# Mutating a minibinder against a Pseudoramibacter alactolyticus thioredoxin family protein

The target was a thioredoxin family protein from Pseudoramibacter alactolyticus.

Target sequence: MGSLGRQLKRRQRQMGEKIDRPRPRLGTDRLVIKVVGERKDECREMVANARRAVAIAGLDAEVRCVAGRGQGAAHRIFQTPGMLIDGRRIVMGRTLSMDAMLKTLKALGYTDEK

Starting binder: MTEAEEEREWRLFRRYERIARRYLSRKFPDDEDAFYAITFALFELALAAGAKTEEEKEALFVELLREIA

Backbone model:
């Protein structure tokens, strides 16, 4: 579980004390990263980038490819390809590079170290 | 999800994106993809804050930005 995951839980509790707290999603189970597209070829680069980023970051995460007609809409990805980390949308209508993915994971606290 | 709802969400996201540029632009100066992904993730968290006013959601979003910046 990354340090931002704990920080986000603290932040969510603080905001929940003032405002209804959102459901904590980070750090409850193994991390799942979904790459969503209308066709499998649309997802190929982002899946490869995500798997490489996960391996470099040392994360215990599962990268899933969800391809098919209507899968974008089903995941609230209005422009494919898209990606969700732990059920939250991260990007749609573009493919993240491996480097951008690592920066994103670090900023969101999924990596404990630099 | 209707096209009108999708357009409304995109309009809302663009507003949050403008806010995020004040906090994150120097952190990721040449990586629009990282900036966009982080911004969208924080936008998702702010939206998930439950039955909050738009001002409260934006305040949460800014708090999350400060944590990162």
């Amino acid at each position: 579980m990354g340090s931002l995951g704990r920080q986000l839980k603290r932040r969510q509790r603080q905001m929940g004390e003032k405002i209804d707290r959102p459901r904590p999603r980070l750090g409850t189970d193994r991390l799942v990263i979904k790459v969503v597209g209308e066709r499998k070829d649309e997802c190929r680069e982002m899946v490869a980038n995500a798997r490489r980023a996960v391996a470099i970051a040392g994360l215990d995460a599962e990268v899933r490819c969800v391809a098919g007609r209507g899968q974008g809409a089903a995941h609230r990805i209005f422009q494919t390809p898209g990606m969700l980390i732990d059920g939250r949308r991260i990007v749609m209508g573009r493919t993240l590079s491996m480097d951008a993915m690592l920066k994103t994971l670090k900023a969101l606290g999924y990596t404990d170290e630099k | 999800m209707t096209e009108a709802e999708e357009e409304r969400e995109w309009r809302l996201f663009r507003r949050y994106e403008r806010i995020a540029r004040r906090y994150l632009s120097r952190k990721f100066p040449d990586d629009e993809d990282a900036f966009y992904a982080i911004t969208f993730a924080l936008f998702e968290l702010a939206l998930a804050a439950g039955a909050k006013t738009e001002e409260e959601k934006e305040a949460l979003f800014v708090e999350l930005l400060r944590e990162i910046a």

Every structure and binding outcome here came from computation, not from experiment.

## E6→M, A37→S, F40→Y and E63→P

Applied to the starting binder, E6→M, A37→S, F40→Y and E63→P yielded a looser predicted complex. M6 still lay against target F78, and S37 added a hydrogen bond to target T104 and contact with I90. Y40 kept the target's R89, I90 and M92 but lost V91. P63 reached target R11, though a proline may have strained helix 3. The individual effects could not be separated, and the starting design remained the incumbent.

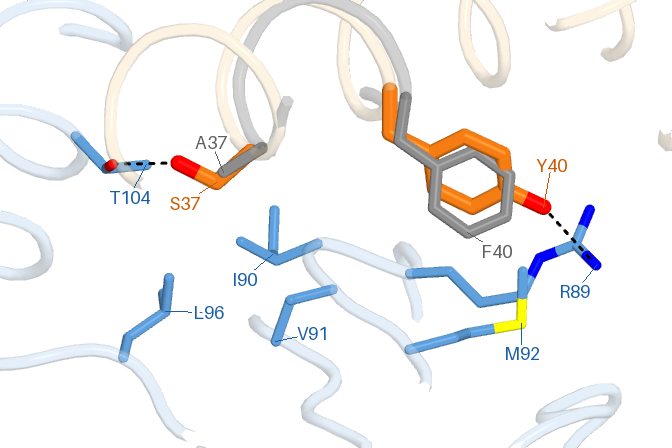
F40→Y and A37→S near target R89, I90, V91, M92 and T104, with old side chains gray, new ones orange and target residues blue. Only one of the repeated predictions is pictured each time, with dashes for its possible hydrogen bonds; a bond that most other predictions lack is treated as absent in the text.

## E6→Q, F28→M and L60→M

Swapping in E6→Q, F28→M and L60→M left predicted binding about the same. Q6 took over the contact with target F78. The methionines gave up the contacts F28 had made with target K103 and L60 with target M15, which suggested that neither contact contributed much here. The incumbent stayed.

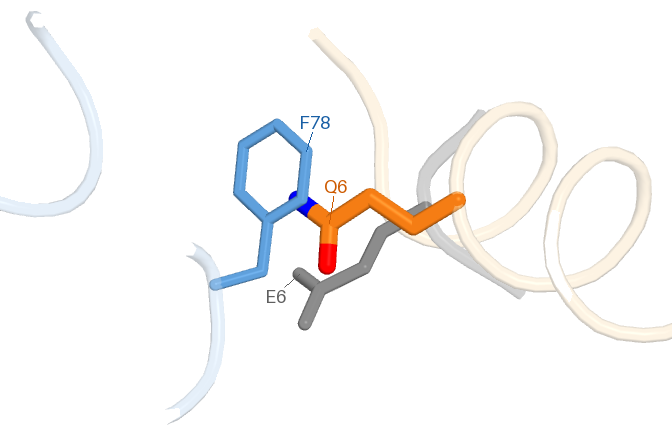
E6→Q beside target F78.

## Y36→H and A48→G

Bearing Y36→H and A48→G, the binder was predicted to bind more strongly. Both mutations lay in helix 2. Y36 had rested against target V91 and R94, whereas H36 only grazed I90 and R94; position 48 had no lasting contact either way. The pose shifted, bringing binder E67 and I68 against target L4. The gain may have come from that reseating, since the mutated residues' own contacts did not explain it. This mutant became the incumbent.

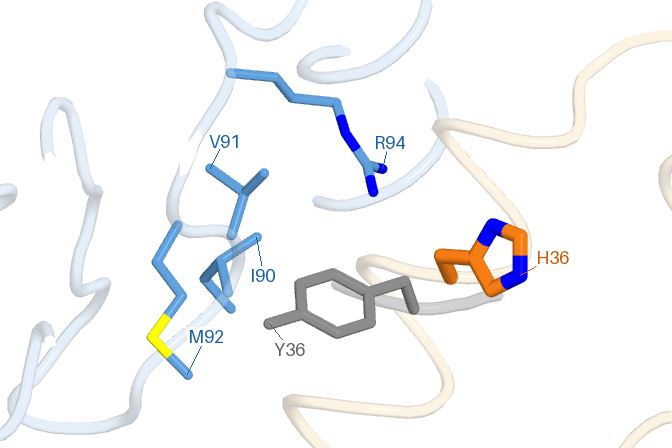
Y36→H with target I90, V91, M92 and R94.

## E9→W, D33→L, I38→Q and L60→N

Together, E9→W, D33→L, I38→Q and L60→N made a far looser predicted binder, with no reliable placement on the target. In the incumbent, E9 and D33 formed salt bridges with target R89 and R94, I38 lay against target T104 and A107, and L60 touched target M15. Removing two acids while making two hydrophobic positions polar probably cost too much at once. The mutant was dropped.

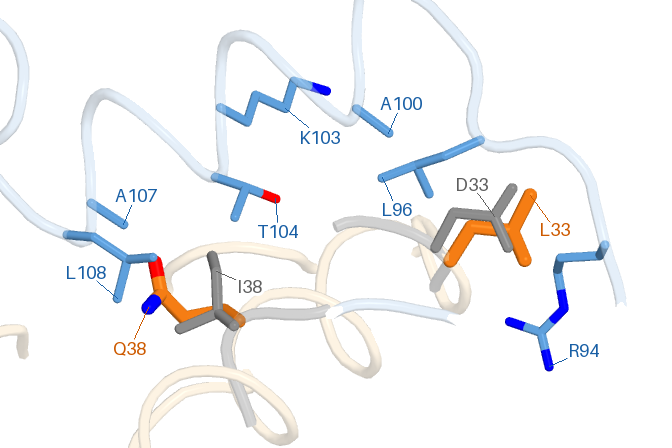
D33→L and I38→Q overlaid on the incumbent's pose, near target R94, L96, T104 and A107.

## D33→T, A37→K, L60→Q and I68→L

Introducing D33→T, A37→K, L60→Q and I68→L greatly weakened predicted binding and left the docking uncertain. Threonine could not replace D33's salt bridge to target R94, and lysine put a long, charged side chain where A37 had sat against target T104. Either could have mattered, as could disturbing the contacts of L60 and I68 with target M15 and L4. The incumbent was kept.

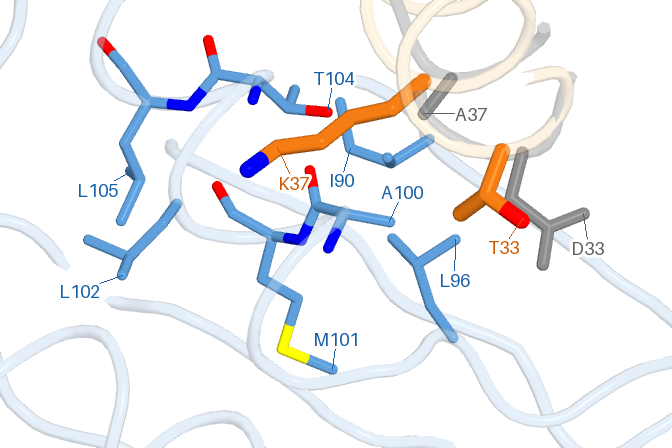
D33→T and A37→K superimposed on the incumbent's pose, near target I90, L96 and T104.

## F28→Y, E44→D, L45→E and I68→V

With F28→Y, E44→D, L45→E and I68→V, the binder was expected to bind more strongly. The shorter D44 kept the salt bridges to target R76 and R89 and added a hydrogen bond to the R89 backbone. E45 lay along target L8 and R88 as the leucine had, but also paired with R88's charge. Y28 stayed against target K103, and V68 touched target A107 instead of L4. Binder A37 lost target T104, and binder E67 lost target L4.

A better fit between the two acids and the target's arginines was the likeliest explanation, although no mutation was tested alone. All four passed into the new incumbent.

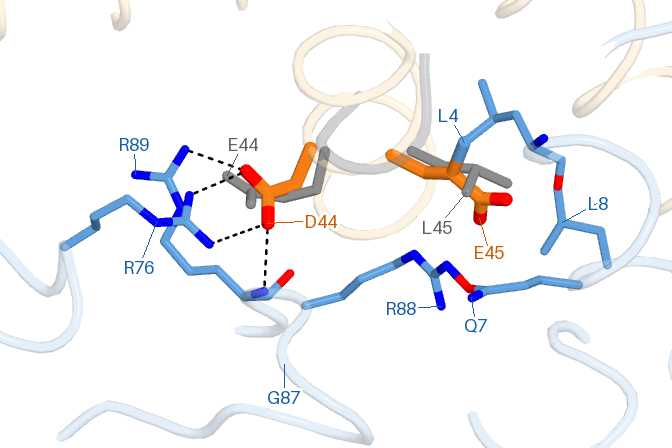
E44→D and L45→E among target L8, R76, R88 and R89.

## E6→Q, A37→R and E67→L

Applied to this incumbent, E6→Q, A37→R and E67→L gave a much looser predicted complex in a different pose. A37 had touched target L96; R37 instead met I90 and L108 and formed a salt bridge with target D20. Q6 touched target A73 as well as F78, and L67 found target Q12. Since Q6 had been tolerated earlier, suspicion fell mainly on the arginine, which may not have fitted the original arrangement. The mutant was discarded.

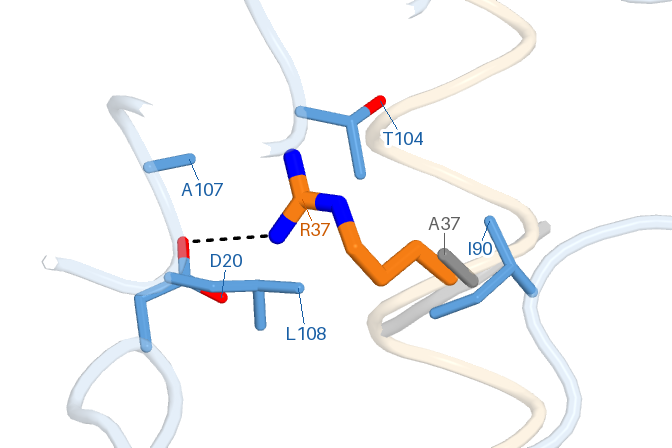
A37→R near target D20, I90 and L108, with the old binder overlaid on the new pose.

## D31→P, A37→I and E45→G

Swapping in D31→P, A37→I and E45→G left a far weaker predicted binder that could not be placed with confidence. The mutations removed the acids pairing loop residue D31 with target K103 and E45 with target R88. They also put a branched side chain in the alanine's place beside target L96, and glycine may have destabilized helix 2. With several plausible causes, none could be singled out, and the incumbent stood.

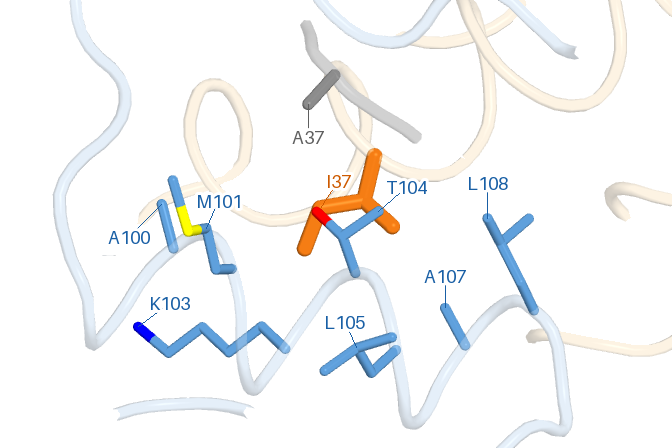
A37→I laid onto the incumbent's pose, near target A100, M101 and T104.

## D33→S, A37→D, E45→H and L47→I

Bearing D33→S, A37→D, E45→H and L47→I, the binder was modelled to bind much less strongly. S33 lost target R94 and L96, and D37 took over the salt bridge to R94. H45 offered target R88 a hydrogen bond in place of a salt bridge, while I47, like the leucine, only brushed target R89. As the pose shifted, binder Y28 and A34 lost target K103, and A34 also lost A100. Relocating the acid apparently did not compensate, and nothing was carried forward.

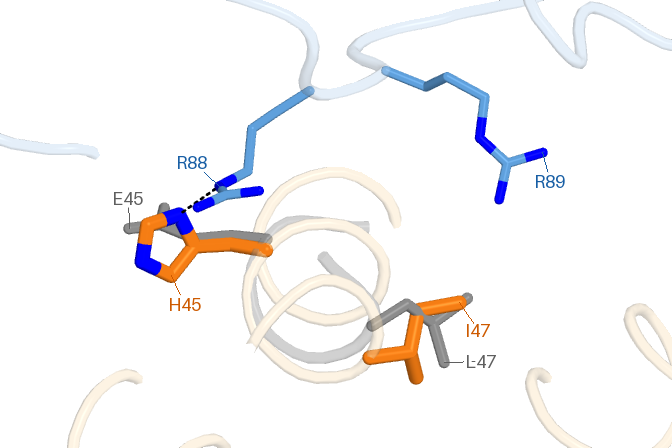
E45→H and L47→I beside target R88 and R89, with the old binder superimposed on the new pose.

## A37→K and I38→L

The pair A37→K and I38→L yielded a far looser predicted binder with no dependable pose. These neighbors in helix 2 had touched target L96 (A37) and target T104 and A107 (I38). Every mutant with a larger residue at 37 had so far lost ground, suggesting little room there, though reshaping residue 38 may also have contributed. The incumbent remained.

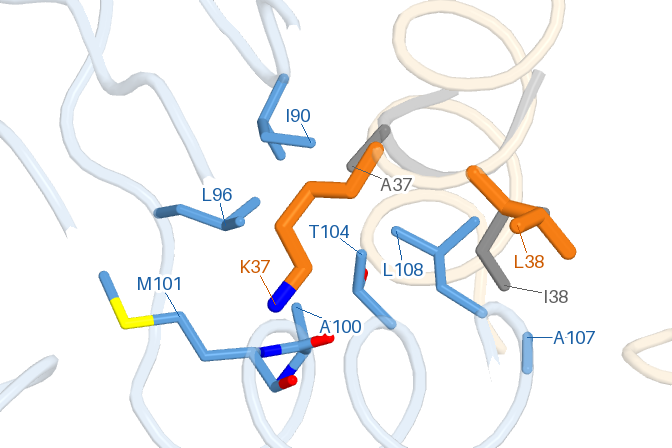
A37→K and I38→L placed on the incumbent's pose, near target L96, T104 and A107.

## E45→K and V68→Y

Putting in E45→K and V68→Y sharply weakened predicted binding. Where E45 had formed a salt bridge with target R88, K45 brought a like charge close to it. The pose shifted, and although Y68 touched target L108 as well as A107, and binder A37 regained target T104, the extra contacts did not make up the loss. Charge repulsion was the most natural reading. Neither mutation was kept.

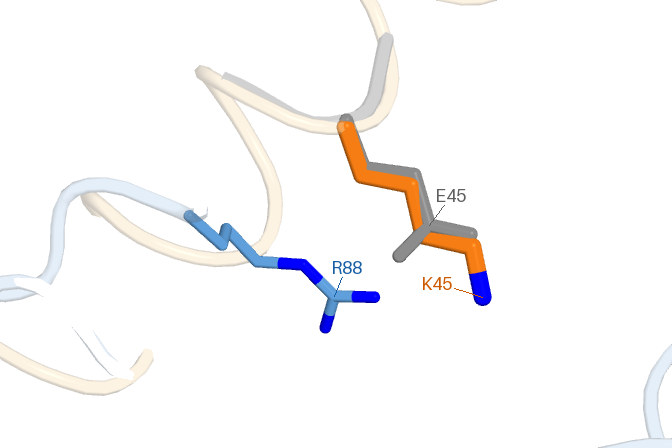
E45→K beside target R88, with the old binder laid onto the new pose.

## E9→D and E45→W

Carrying E9→D and E45→W, the binder was predicted to bind less strongly. D9 preserved the salt bridge to target R89. W45 still lay against target L8 and R88 but could not pair with the arginine's charge. That missing salt bridge was the clearest difference, suggesting that bulk at 45 was a poor substitute for an acid. The incumbent held.

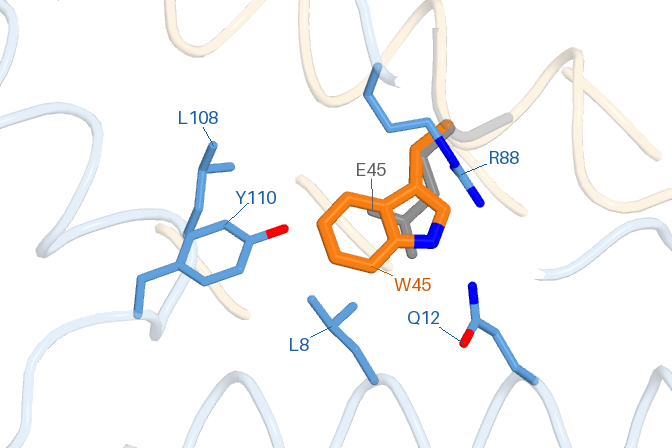
E45→W near target L8 and R88, with the old binder overlaid on the new pose.

## E6→R, I38→L, D44→N and A46→I

Applied together, E6→R, I38→L, D44→N and A46→I produced a looser predicted complex. N44 hydrogen-bonded to target R89, including its backbone, but lacked D44's salt bridges to R76 and R89. R6 stayed against target F78, L38 traded target T104 for L108, and position 46 remained out of contact. The shifted pose gave binder E9 and E67 new salt bridges, to target R76 and R11 respectively. These seemed not to offset the lost charge at 44, though the other mutations may have shared the cost. The mutant was set aside.

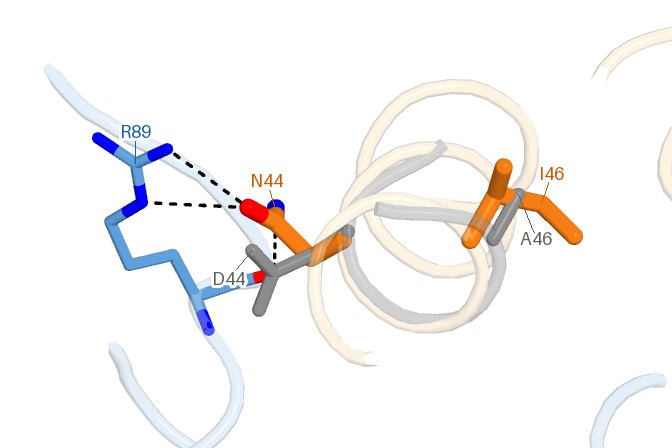
D44→N and A46→I with target R89, the old binder superimposed on the new pose.

## A34→G and F40→S

Swapping in A34→G and F40→S left a much weaker predicted binder. F40 had covered target R89, I90 and M92 along a strand; S40 kept I90 and hydrogen-bonded to the R89 backbone, but lost M92. A34 had nestled against target A100 and K103, whereas G34 only skimmed A100 and T104, and the pose shifted. Both mutations removed nonpolar surface, which a hydrogen bond apparently could not replace. The incumbent was retained.

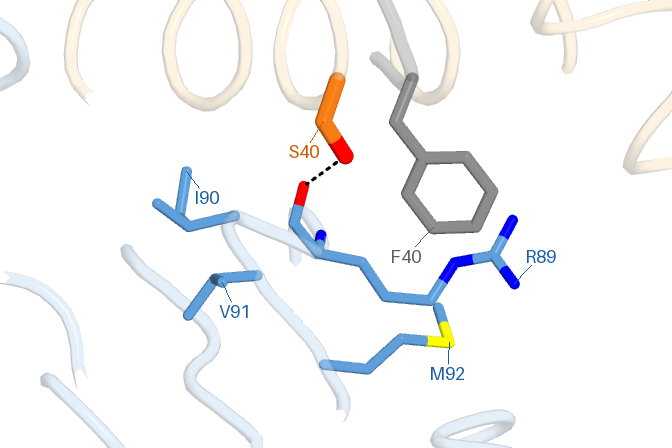
F40→S beside target R89, I90, V91 and M92.

## Y28→F, D31→A, I38→A and D44→S

Bearing Y28→F, D31→A, I38→A and D44→S, the binder was expected to bind far less strongly. In a shifted pose, F28 left target K103 and A31 lost the salt bridge to it. A38 made only glancing contact with target T104 and L108, and S44 held neither target R76 nor R89. The interface had thinned at several points at once, which probably explained the size of the loss. The incumbent was unchanged.

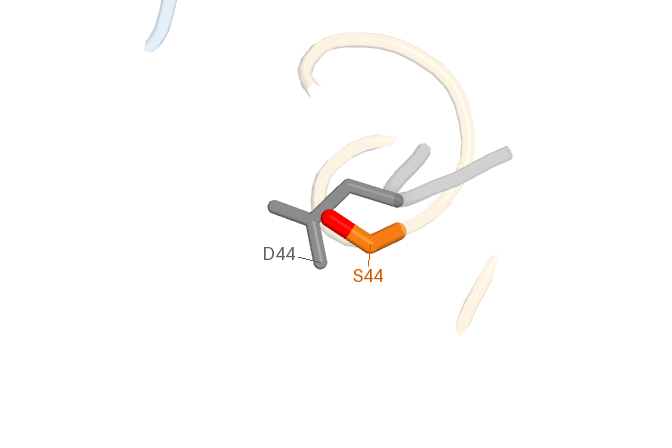
D44→S with the old binder laid onto the new pose and no target residue close enough to draw.

## E6→Q, W10→S and K52→E

The combination E6→Q, W10→S and K52→E yielded a tighter predicted binder. Q6 kept target F78, S10 gave up the tryptophan's contact with target M92, and loop position 52 had no steady partner before or after. The pose shifted, and the contacts did not account for the gain. Removing the bulky tryptophan from helix 1 may have let the binder settle differently, but that was conjecture. This mutant became the incumbent.

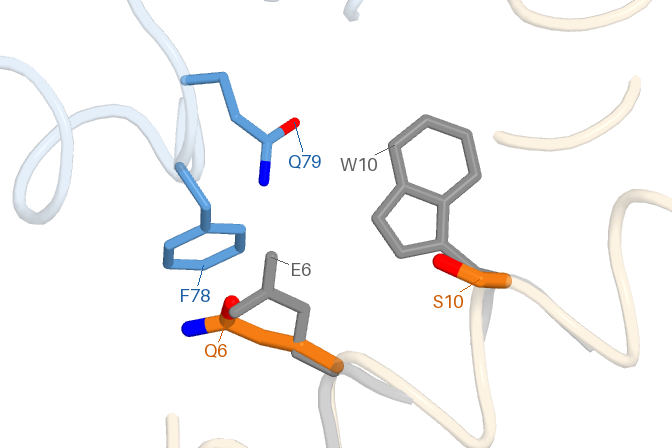
E6→Q and W10→S near target F78 and Q79, with the old binder overlaid on the new pose.

## R14→Q and A49→S

Introducing R14→Q and A49→S left an approximately equal binder by prediction. Position 14 had no persistent target contact in either form. The pose shifted, and position 49 exchanged a faint contact with target Q14 for similarly faint ones with R11 and M15. Both sites seemed peripheral, and the incumbent stayed.

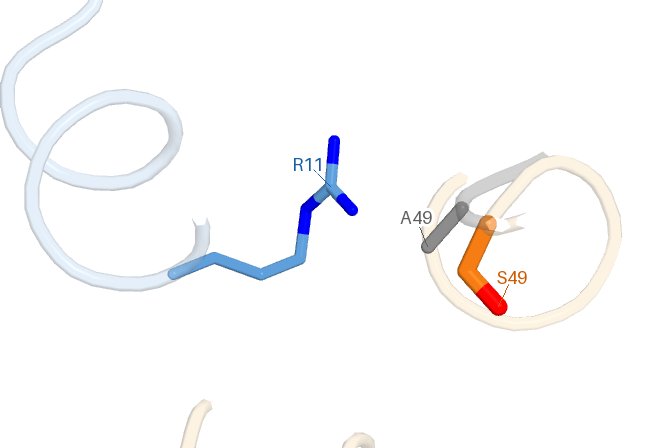
A49→S near target R11.

## Y16→L, A20→G and K57→V

With Y16→L, A20→G and K57→V, predicted binding strength was essentially unchanged. None of these positions, in helices 1 and 3, engaged the target steadily before or after. A shift in pose brought binder H36 against target R94 without evident benefit, and the mutations were not adopted.

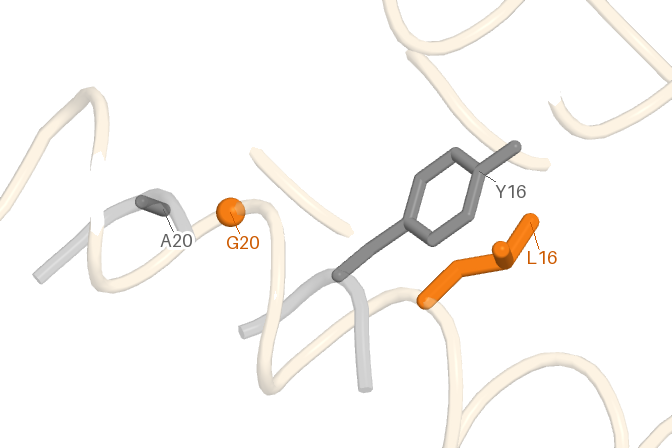
Y16→L and A20→G, with no target residue near enough to be shown.

## I38→D, D44→R, L47→F and A59→E

Applied to the incumbent, I38→D, D44→R, L47→F and A59→E gave a far looser predicted binder with no trustworthy docking. R44 put a positive charge where an acid had bridged target R76 and R89, and D38 put a carboxylate where isoleucine had met target T104 and A107. Either seemed more likely to matter than the mutations at 47, which had grazed target R89, or 59, which had no steady contact. The mutant was dropped.

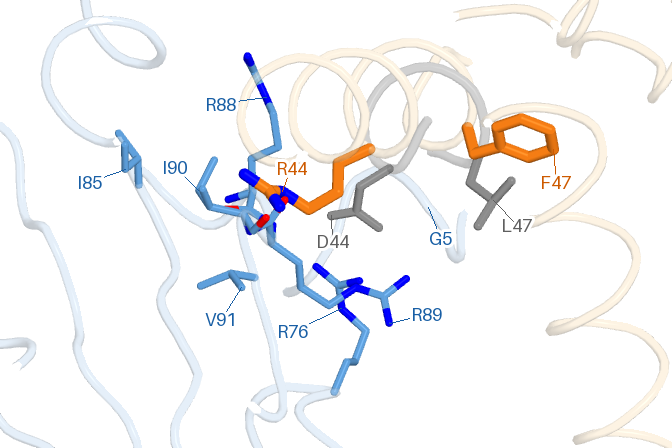
D44→R and L47→F laid onto the incumbent's pose, near target R76, R88 and R89.

## The final design

The best design carried E6→Q, W10→S, F28→Y, Y36→H, E44→D, L45→E, A48→G, K52→E and I68→V. It was predicted to bind far better than the starting design, with a confidently modelled interface.

Final binder: MTEAEQERESRLFRRYERIARRYLSRKYPDDEDAFHAITFALFDEALGAGAETEEEKEALFVELLREVA

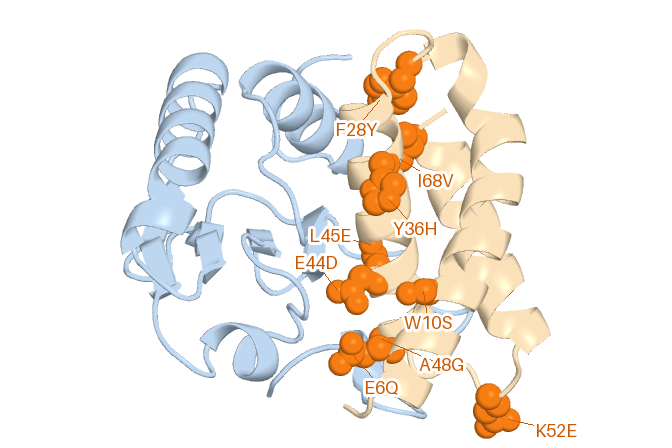
The whole final complex, with the target pale blue, the binder pale orange and side chains that differ from the start as orange spheres.

## What the target wanted from a binder

The predictions favored acids facing the target's basic residues. Binder D44 paired with target R76 and R89, E45 with target R88, E9 with target R89, D33 with target R94, and D31 with target K103. Every mutant that removed one of these charges fared worse, and those reversing the charge at 44 or 45 fared far worse.

Between the acids, the predictions favored closely fitting nonpolar residues on helix 2: F40 over target R89 and I90, I38 against target T104 and A107, and alanines at 34, 37 and 41, facing target A100, L96 and L108 respectively. Every mutant that replaced A37 lost ground, as did every one that altered I38 or F40, though always alongside other mutations.

The edges were more forgiving. Binder position 6 reached target F78 with every side chain tried, and large aromatics at 10 and 36 were dispensable. What the predictions argued against was crowding position 37, shrinking or charging the nonpolar center, and trading the acids for neutral or basic side chains, even when new contacts appeared in return.